# Designing a minibinder against a Vagococcus DUF2187 protein

The starting design is a 93-residue minibinder with this sequence: NLSKLSPKEIAKKIKKKFKAMMKNGKEQLKELKKNGLEGDFPPFVKELYSQFSSYLDKYSNKQPKVVKKLKKKADAFYKAYSSGGEAFYDLIN

Its target is a DUF2187 domain-containing protein from Vagococcus, possibly a single domain of it: MIGVNKDNVELGEKYNCKTSLLEREFSGTIIAKYENTCIVELLSCAFEDSQKALEYNNRFVIGFNDLA

Here is the predicted structure of the unmutated complex.
């Protein structure tokens, strides 16, 4: 199985995302991609993360290894 | 409801939001560095600068002096990251 990487990640597609900035994984869409990371716009997250997500304007820089 | 706020109240909200945007951007840069992903600093720093500029442009007519002052802070942020080295390190630590 091929993991998520720059070549197979697509703008506008939904992914499960990990970041140390939140307590739980969240769901979001790719709005920009770079060599090793992308910008993800949050679609949904655990309730306990909702205030933190708003502090980051619902946008996170996420490495490709943290997408699924 | 910005139409109901005084110019002083609007200026305070602009400054508070801008300060939060800067802080949160720096936190995400620290996260990149911690994970060994600083190779993407240039495009992400450029994205952050774009977000700062876009936010400030919304108020350039209503609050030109506040926007001008905060734009200088955004420019200093961008210059620090473009310079690299100790200035960049101090800014994100």
């Amino acid at each position: 199985m091929i993991g998520v990487n720059k070549d197979n990640v697509e703008l506008g597609e939904k992914y499960n995302c990990k970041t140390s900035l939140l307590e739980r994984e969240f769901s979001g869409t790719i709005i920009a991609k770079y060599e090793n990371t992308c910008i993800v716009e949050l679609l949904s997250c655990a309730f306990e993360d909702s205030q933190k997500a708003l502090e980051y304007n619902n946008r996170f820089v996420i490495g490709f290894n943290d997408l699924a | 409801n910005l139409s109901k706020l005084s110019p002083k109240e609007i200026a305070k909200k602009i400054k508070k939001k801008f300060k939060a945007m800067m802080k949160n951007g720096k936190e995400q840069l620290k996260e990149l560095k911690k994970n060994g992903l600083e190779g993407d600093f240039p495009p992400f720093v450029k994205e952050l600068y774009s977000q700062f500029s876009s936010y400030l442009d919304k108020y350039s007519n209503k609050q030109p002096k506040v926007v001008k002052k905060l734009k200088k802070k955004a420019d200093a942020f961008y210059k620090a990251y473009s310079s690299g080295g100790e200035a960049f390190y101090d800014l994100i630590n």

The binder meets the target with two helices. On helix 1, Asn24, Glu27 and Gln28 gather around the target's helical Tyr56, while Gln28 and Leu32 reach target Val61 on a strand. On helix 2, Leu37, Asp40, Pro43 and Phe44 follow the target's loop and strand from Tyr34 to Ile39.

All structures and binding effects here are computed, not measured. Each trial makes one substitution in the working design, meaning the best design so far.

## Trial 1: Q28W

Problem: Binder Gln28, on helix 1, lies against target Leu21, Tyr56, Phe60 and Val61 and hydrogen-bonds to the backbone of Arg59 and Val61. Might Q28W be expected to bind more poorly?

Solution: Yes, far poorer binding is expected, and the variant has no reliable placement on the target. Tryptophan is probably too bulky here, and it cannot reproduce the amide's backbone bonds.

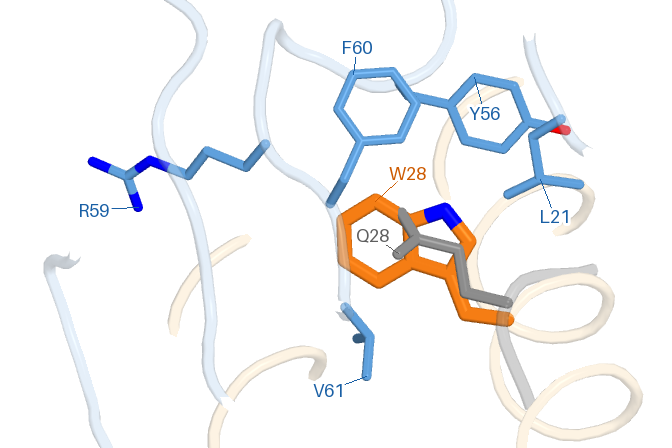
Q28W with target Leu21, Tyr56, Arg59, Phe60 and Val61, showing the old side chain in gray, the new one in orange and target residues in blue. These views use one predicted model apiece and draw its polar contacts as dashes; the text counts only contacts that most of the models share.

## Trial 2: F44M

Problem: Binder Phe44, on helix 2, covers target Ile39 and Val61. Would F44M be expected to raise or lower binding?

Solution: Lower it, most likely. The modelled complex becomes uncertain. Methionine is hydrophobic too, but its flexible chain may cover these strand residues less well than a flat ring.

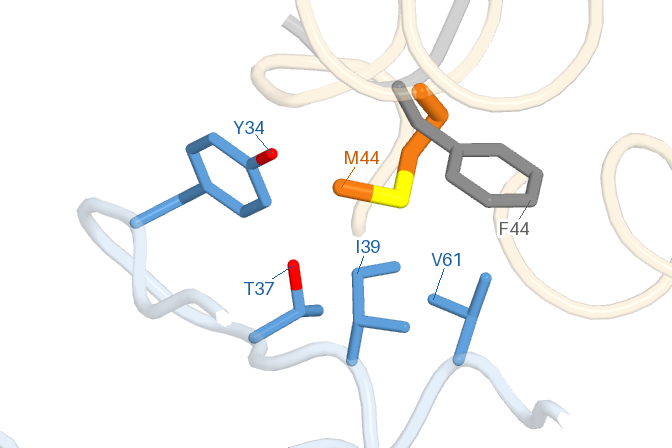
F44M with target Tyr34, Thr37, Ile39 and Val61.

## Trial 3: N24E

Problem: Binder Asn24, on helix 1, touches target Glu55 and Tyr56 and hydrogen-bonds to the Glu55 backbone. Does N24E retain, exceed or fall short of the working design's predicted binding?

Solution: It falls short, with no dependable contacts to inspect. Glutamate may be too long for a spot so near the target helix, and its charge could repel target Glu55.

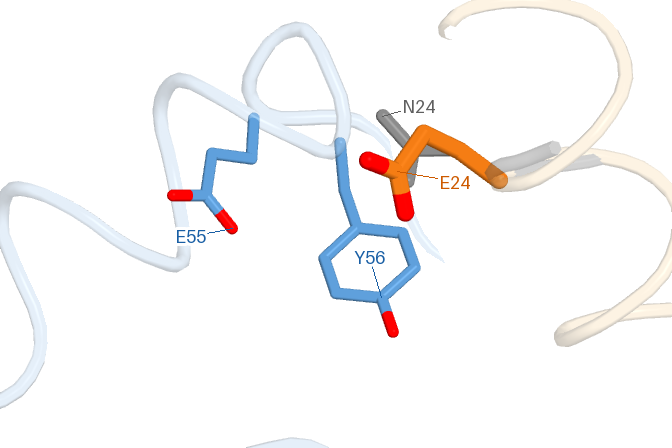
N24E with target Glu55 and Tyr56.

## Trial 4: D40R

Problem: Binder Asp40, on helix 2, nestles against target Asn36 and Thr37, hydrogen-bonding to their backbone and to the threonine side chain. In brief, what is the predicted binding consequence of D40R?

Solution: A steep decline. No convincing bound arrangement emerges. A short carboxylate suits backbone NH groups, whereas arginine, a long, positive hydrogen-bond donor, presumably cannot take over that role.

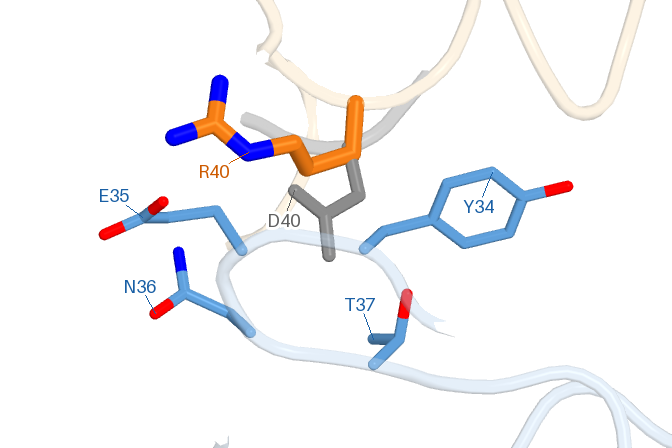
D40R with target Tyr34, Glu35, Asn36 and Thr37.

## Trial 5: Q28N

Problem: Binder Gln28 reaches past target Leu21 and Tyr56 to the backbone of Arg59 and Val61. Is any binding benefit predicted from Q28N, which keeps the amide on a shorter chain?

Solution: None; it is a predicted liability, and the binder's position is left in doubt. The amide probably needs glutamine's extra carbon to reach the target strand.

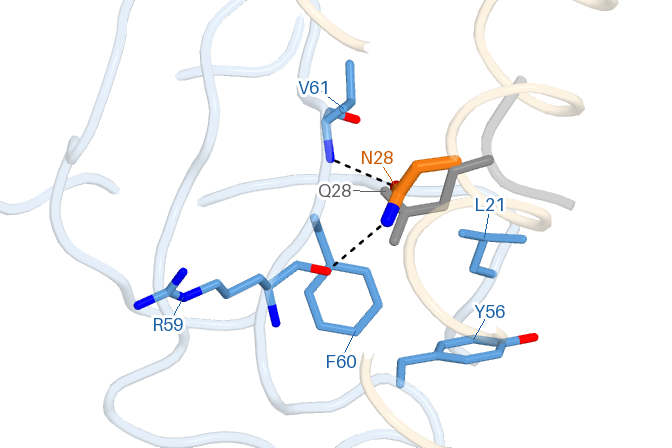
Q28N with target Leu21, Tyr56, Arg59, Phe60 and Val61.

## Trial 6: L37Y

Problem: Binder Leu37, on helix 2, rests on target Thr37. Is L37Y worth synthesizing if the goal is tighter predicted binding?

Solution: Yes, likely so: computed binding improves, and L37Y enters the working design. The tyrosine touches target Asn36 as well as Thr37. Binder Leu32 now meets target Thr37, while binder Asp40 gains contact with target Tyr34 and a hydrogen bond to the Glu35 backbone. The broader, partly polar ring may seat the helix better along this polar loop.

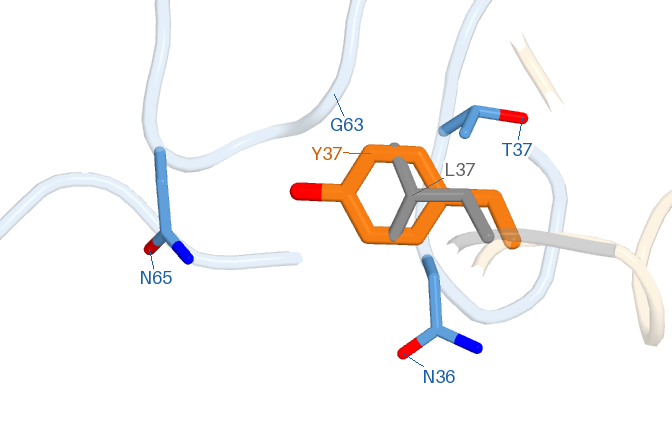
L37Y with target Asn36, Thr37, Gly63 and Asn65.

## Trial 7: E27W

Problem: Binder Glu27, on helix 1, hydrogen-bonds to target Tyr56. Might E27W be expected to weaken binding?

Solution: Yes, poorer binding is expected. The tryptophan leans on target Ser20 and Leu21, but the Tyr56 bond disappears, as does the bond from binder Asn24 to the target Glu55 backbone. The new packing apparently does not repay these polar losses.

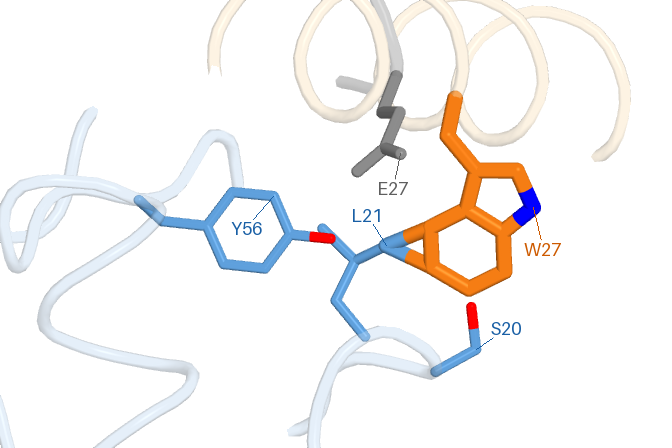
E27W with target Ser20, Leu21 and Tyr56.

## Trial 8: D40T

Problem: Binder Asp40 now touches target Tyr34 through Thr37, bonding to the backbone of Glu35, Asn36 and Thr37 and to the Thr37 side chain. Would D40T be expected to raise or lower binding?

Solution: Lower it, most likely. Threonine still touches target Tyr34 and Thr37 and keeps the side-chain bond, but loses the backbone bonds, the probable cause. Binder Glu47 gains contact with target Ile39, while binder Gln28, Leu32 and Phe44 each lose some packing.

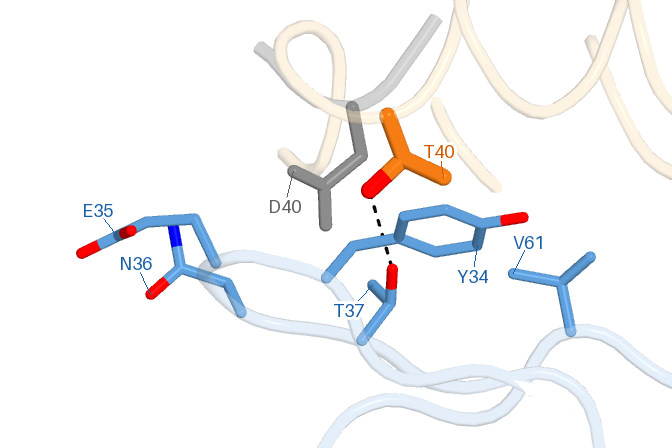
D40T with target Tyr34, Glu35, Asn36, Thr37 and Val61.

## Trial 9: D40N

Problem: D40N swaps binder Asp40, bonded to the target backbone from Glu35 to Thr37, for a neutral residue of similar shape. Does it retain, exceed or fall short of the working design's predicted binding?

Solution: It falls far short, and no trustworthy complex is modelled. Since size hardly changes, the target loop seems to need the carboxylate itself, with its negative charge and both oxygens accepting hydrogen bonds.

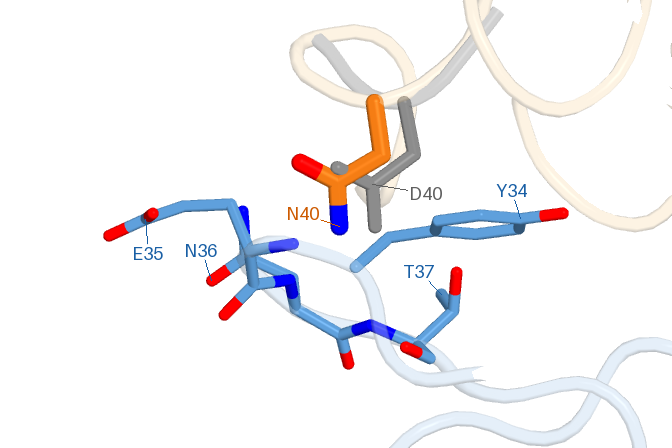
D40N, overlaid on the earlier design's pose, with target Tyr34, Glu35, Asn36 and Thr37.

## Trial 10: E31A

Problem: Binder Glu31, on helix 1, hydrogen-bonds to Ser20 in a target loop. What is the predicted binding consequence of E31A?

Solution: Decline. Alanine makes no lasting contact with the target, and binder Asp40 loses its packing against target Glu35. A methyl group cannot bond to serine, so the substitution probably removes a useful polar tether.

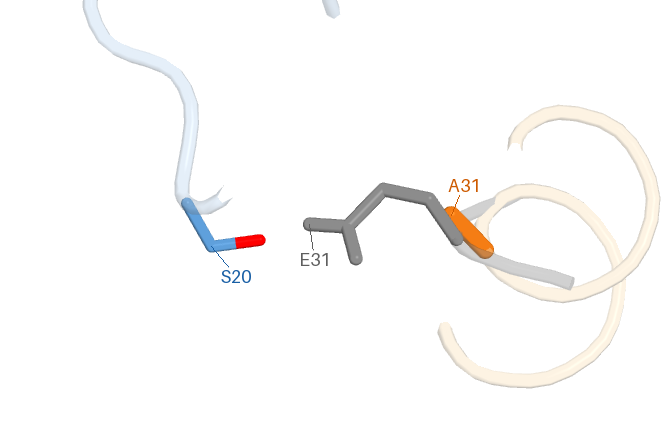
E31A with target Ser20.

## Trial 11: F44L

Problem: Binder Phe44 sits over target Ile39 and Val61. Is any binding benefit predicted from the branched side chain of F44L?

Solution: None; predicted binding drops. Leucine touches target Tyr34 and Val61 but misses Ile39. Binder Leu32 also loses packing against target Thr37, as does binder Asp40 against target Glu35 and Thr37. Taken with F44M, this suggests that the patch favors the ring's shape over hydrophobicity alone.

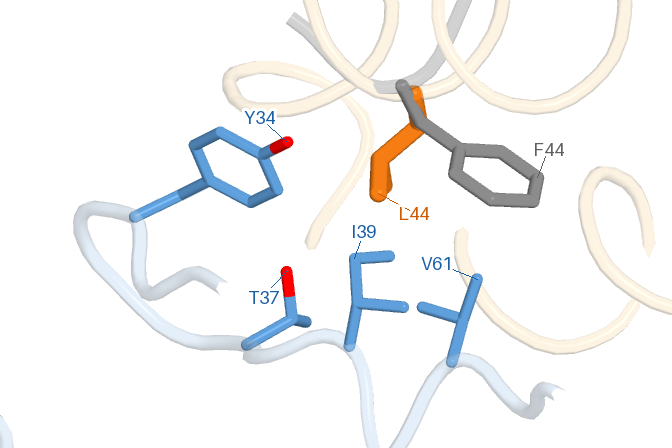
F44L with target Tyr34, Thr37, Ile39 and Val61.

## Trial 12: K17Q

Problem: Binder Lys17, on helix 1, has no consistent contact with the target. Is K17Q worth synthesizing for tighter predicted binding?

Solution: Yes, the computed gain is large, and K17Q joins L37Y in the working design. Glutamine hydrogen-bonds to the backbone of target Leu54. Binder Ala20, Met21 and Glu27 gain packing against target Glu55, Asn57 and Leu21, respectively.

In exchange, binder Gln28 loses its bond to the target Arg59 backbone, binder Glu31 its bond to target Ser20, and binder Leu32 its contact with target Thr37. The neutral amide may anchor helix 1 to the end of the target helix, extending the interface enough to outweigh these losses.

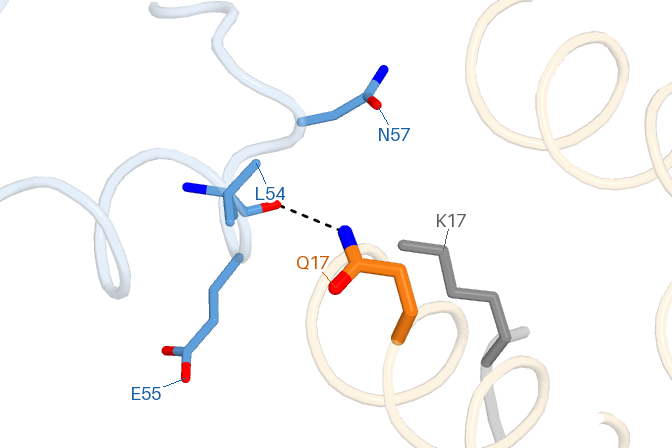
K17Q with target Leu54, Glu55 and Asn57.

## Trial 13: N24S

Problem: Binder Asn24 still touches target Glu55 and Tyr56 and bonds to the Glu55 backbone. Might N24S be expected to bind more poorly?

Solution: No; predicted binding is similar, and the working design stays as it is. Serine keeps the backbone bond and the Tyr56 contact, suggesting that asparagine's extra bulk adds little.

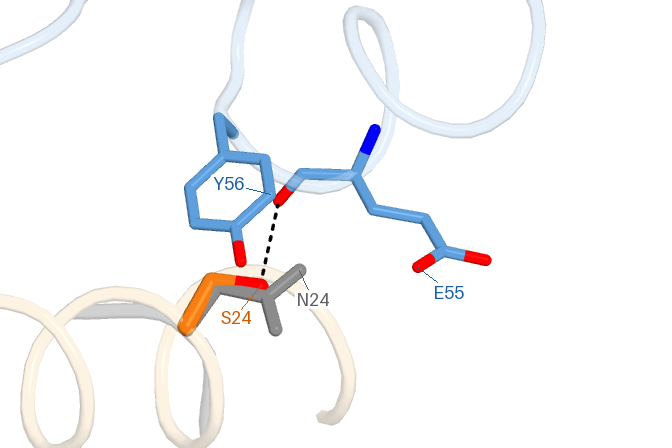
N24S with target Glu55 and Tyr56.

## Trial 14: N24G

Problem: N24G removes the side chain that binder Asn24 lays against target Glu55 and Tyr56. Would it be expected to raise or lower binding?

Solution: Raise it, most likely, so N24G is carried forward. Glycine only grazes target Tyr56, the Glu55 bond is gone, and binder Glu27 loses contact with target Leu21. The contacts do not explain the gain. One inference that also fits glutamate and serine is that less bulk lets the binder and target helices settle together.

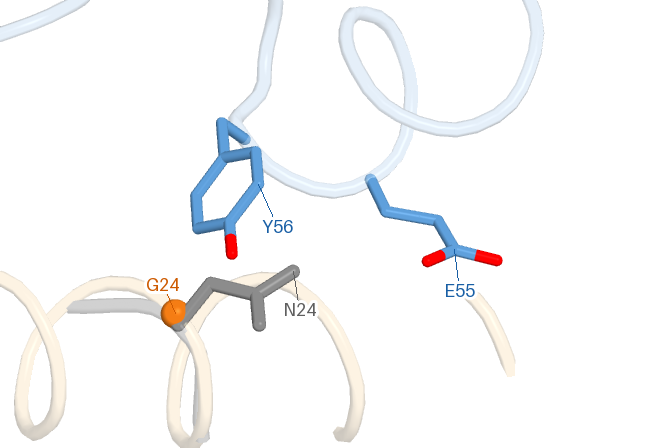
N24G with target Glu55 and Tyr56.

## Trial 15: E47R

Problem: Binder Glu47, on helix 2, now lies against target Ile39. Does E47R retain, exceed or fall short of the working design's predicted binding?

Solution: It falls far short. Arginine touches target Ile31 instead and brings its positive charge near target Arg59, while binder Gln51 loses a hydrogen bond to target Asn57. Repulsion between the arginines is a likely cause.

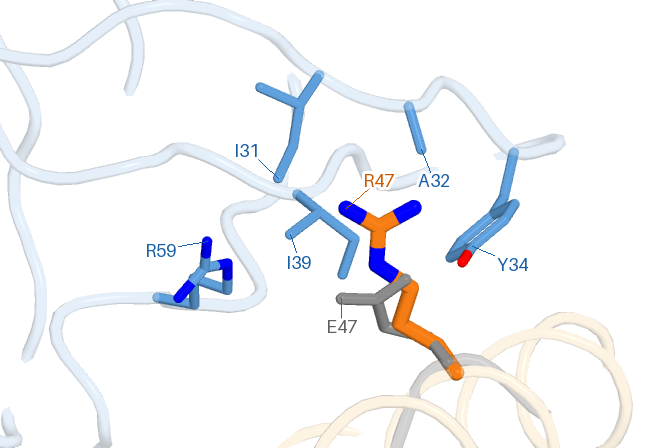
E47R with target Ile31, Ala32, Tyr34, Ile39 and Arg59.

## Trial 16: Q28S

Problem: Binder Gln28 now fits among target Leu21, Tyr56 and Val61 and bonds to the Val61 backbone. What is the predicted binding consequence of Q28S?

Solution: Decline. Serine merely brushes those residues and makes no such bond, and the backbone hydrogen bond between binder Pro43 and target Tyr34 is lost too. Like asparagine, serine seems too short for this site.

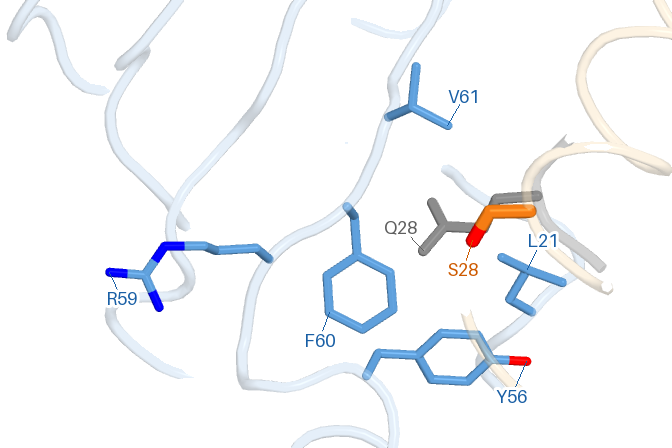
Q28S with target Leu21, Tyr56, Arg59, Phe60 and Val61.

## Trial 17: Q28K

Problem: Q28K puts a long, flexible side chain where binder Gln28 meets target Leu21, Tyr56 and Val61. Is any binding benefit predicted?

Solution: None; it is a severe predicted liability, leaving no credible docked position. Lysine has the reach, but it probably buries a charge among largely nonpolar residues, and its charged amine cannot accept a hydrogen bond as an amide can.

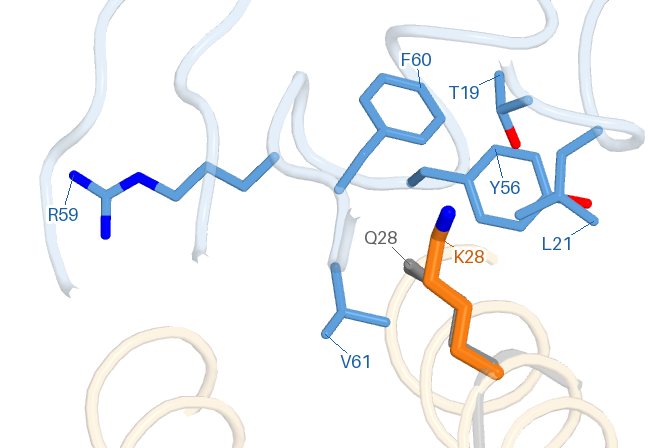
Q28K, overlaid on the earlier design's pose, with target Thr19, Leu21, Tyr56, Arg59, Phe60 and Val61.

## Trial 18: Q51E

Problem: Binder Gln51, on helix 2, hydrogen-bonds to target Asn57 and rests against Arg59. Is Q51E worth synthesizing for tighter predicted binding?

Solution: No, it is expected to bind worse. Glutamate stays against target Arg59 and forms a salt bridge with it, but gives up the Asn57 bond. The bridge may not repay that loss plus the cost of stripping water from a charged group.

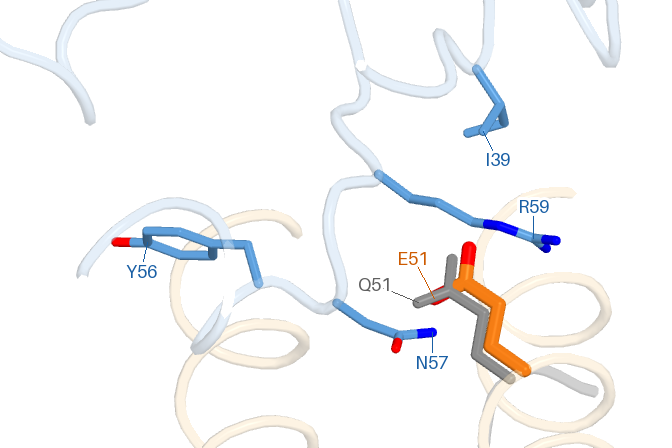
Q51E with target Ile39, Tyr56, Asn57 and Arg59.

## Trial 19: Q51M

Problem: Q51M replaces binder Gln51, which spans target Asn57 and Arg59, with a nonpolar residue of similar length. Might it be expected to bind more poorly?

Solution: Yes, poorer binding is expected. Methionine touches target Asn57 without a hydrogen bond and leaves Arg59, although binder Gln28 regains contact with target Phe60. Both substitutions here lose the Asn57 bond, which suggests that it matters.

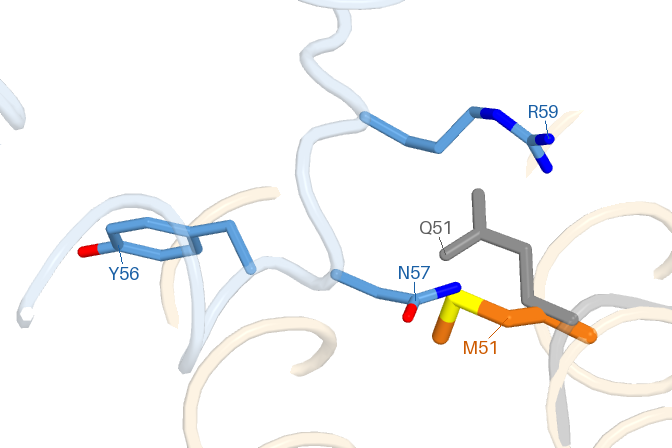
Q51M with target Tyr56, Asn57 and Arg59.

## The resulting design

The best design carries K17Q, N24G and L37Y. Its interface is modelled with confidence, and it is predicted to bind far better than the start.

Final sequence: NLSKLSPKEIAKKIKKQFKAMMKGGKEQLKELKKNGYEGDFPPFVKELYSQFSSYLDKYSNKQPKVVKKLKKKADAFYKAYSSGGEAFYDLIN

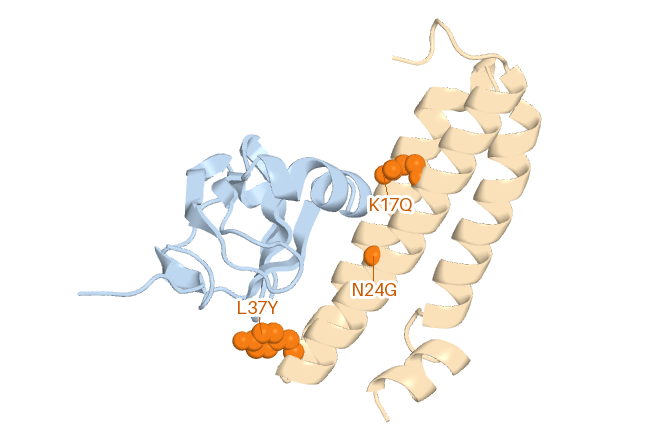
The whole final complex, with the target in pale blue, the binder in pale orange and the side chains that differ from the start as orange spheres.

## What this target wants from a binder

The predictions favor polar side chains fitted to the target's backbone. Binder Asp40 offers a carboxylate to target Glu35 through Thr37, binder Gln28 extends a neutral amide to target Val61, and binder Gln17, the largest gain, does likewise at target Leu54.

Around these anchors, they favor aromatic rings, with binder Phe44 over target Ile39 and Val61 and binder Tyr37 against target Asn36 and Thr37. Glycine fares best of the residues tried at binder position 24. Binder Glu27 and Gln51 are worth keeping as hydrogen-bond partners for target Tyr56 and Asn57. Binder Glu31 is preferred to alanine, although its bond to target Ser20 is absent from the final design.

The predictions most strongly disfavor tryptophan or lysine at binder position 28, arginine or asparagine at 40, and arginine at 47, near target Arg59. They also argue against shortening binder Gln28, replacing the ring at 44, or placing glutamate at 24 or threonine at 40.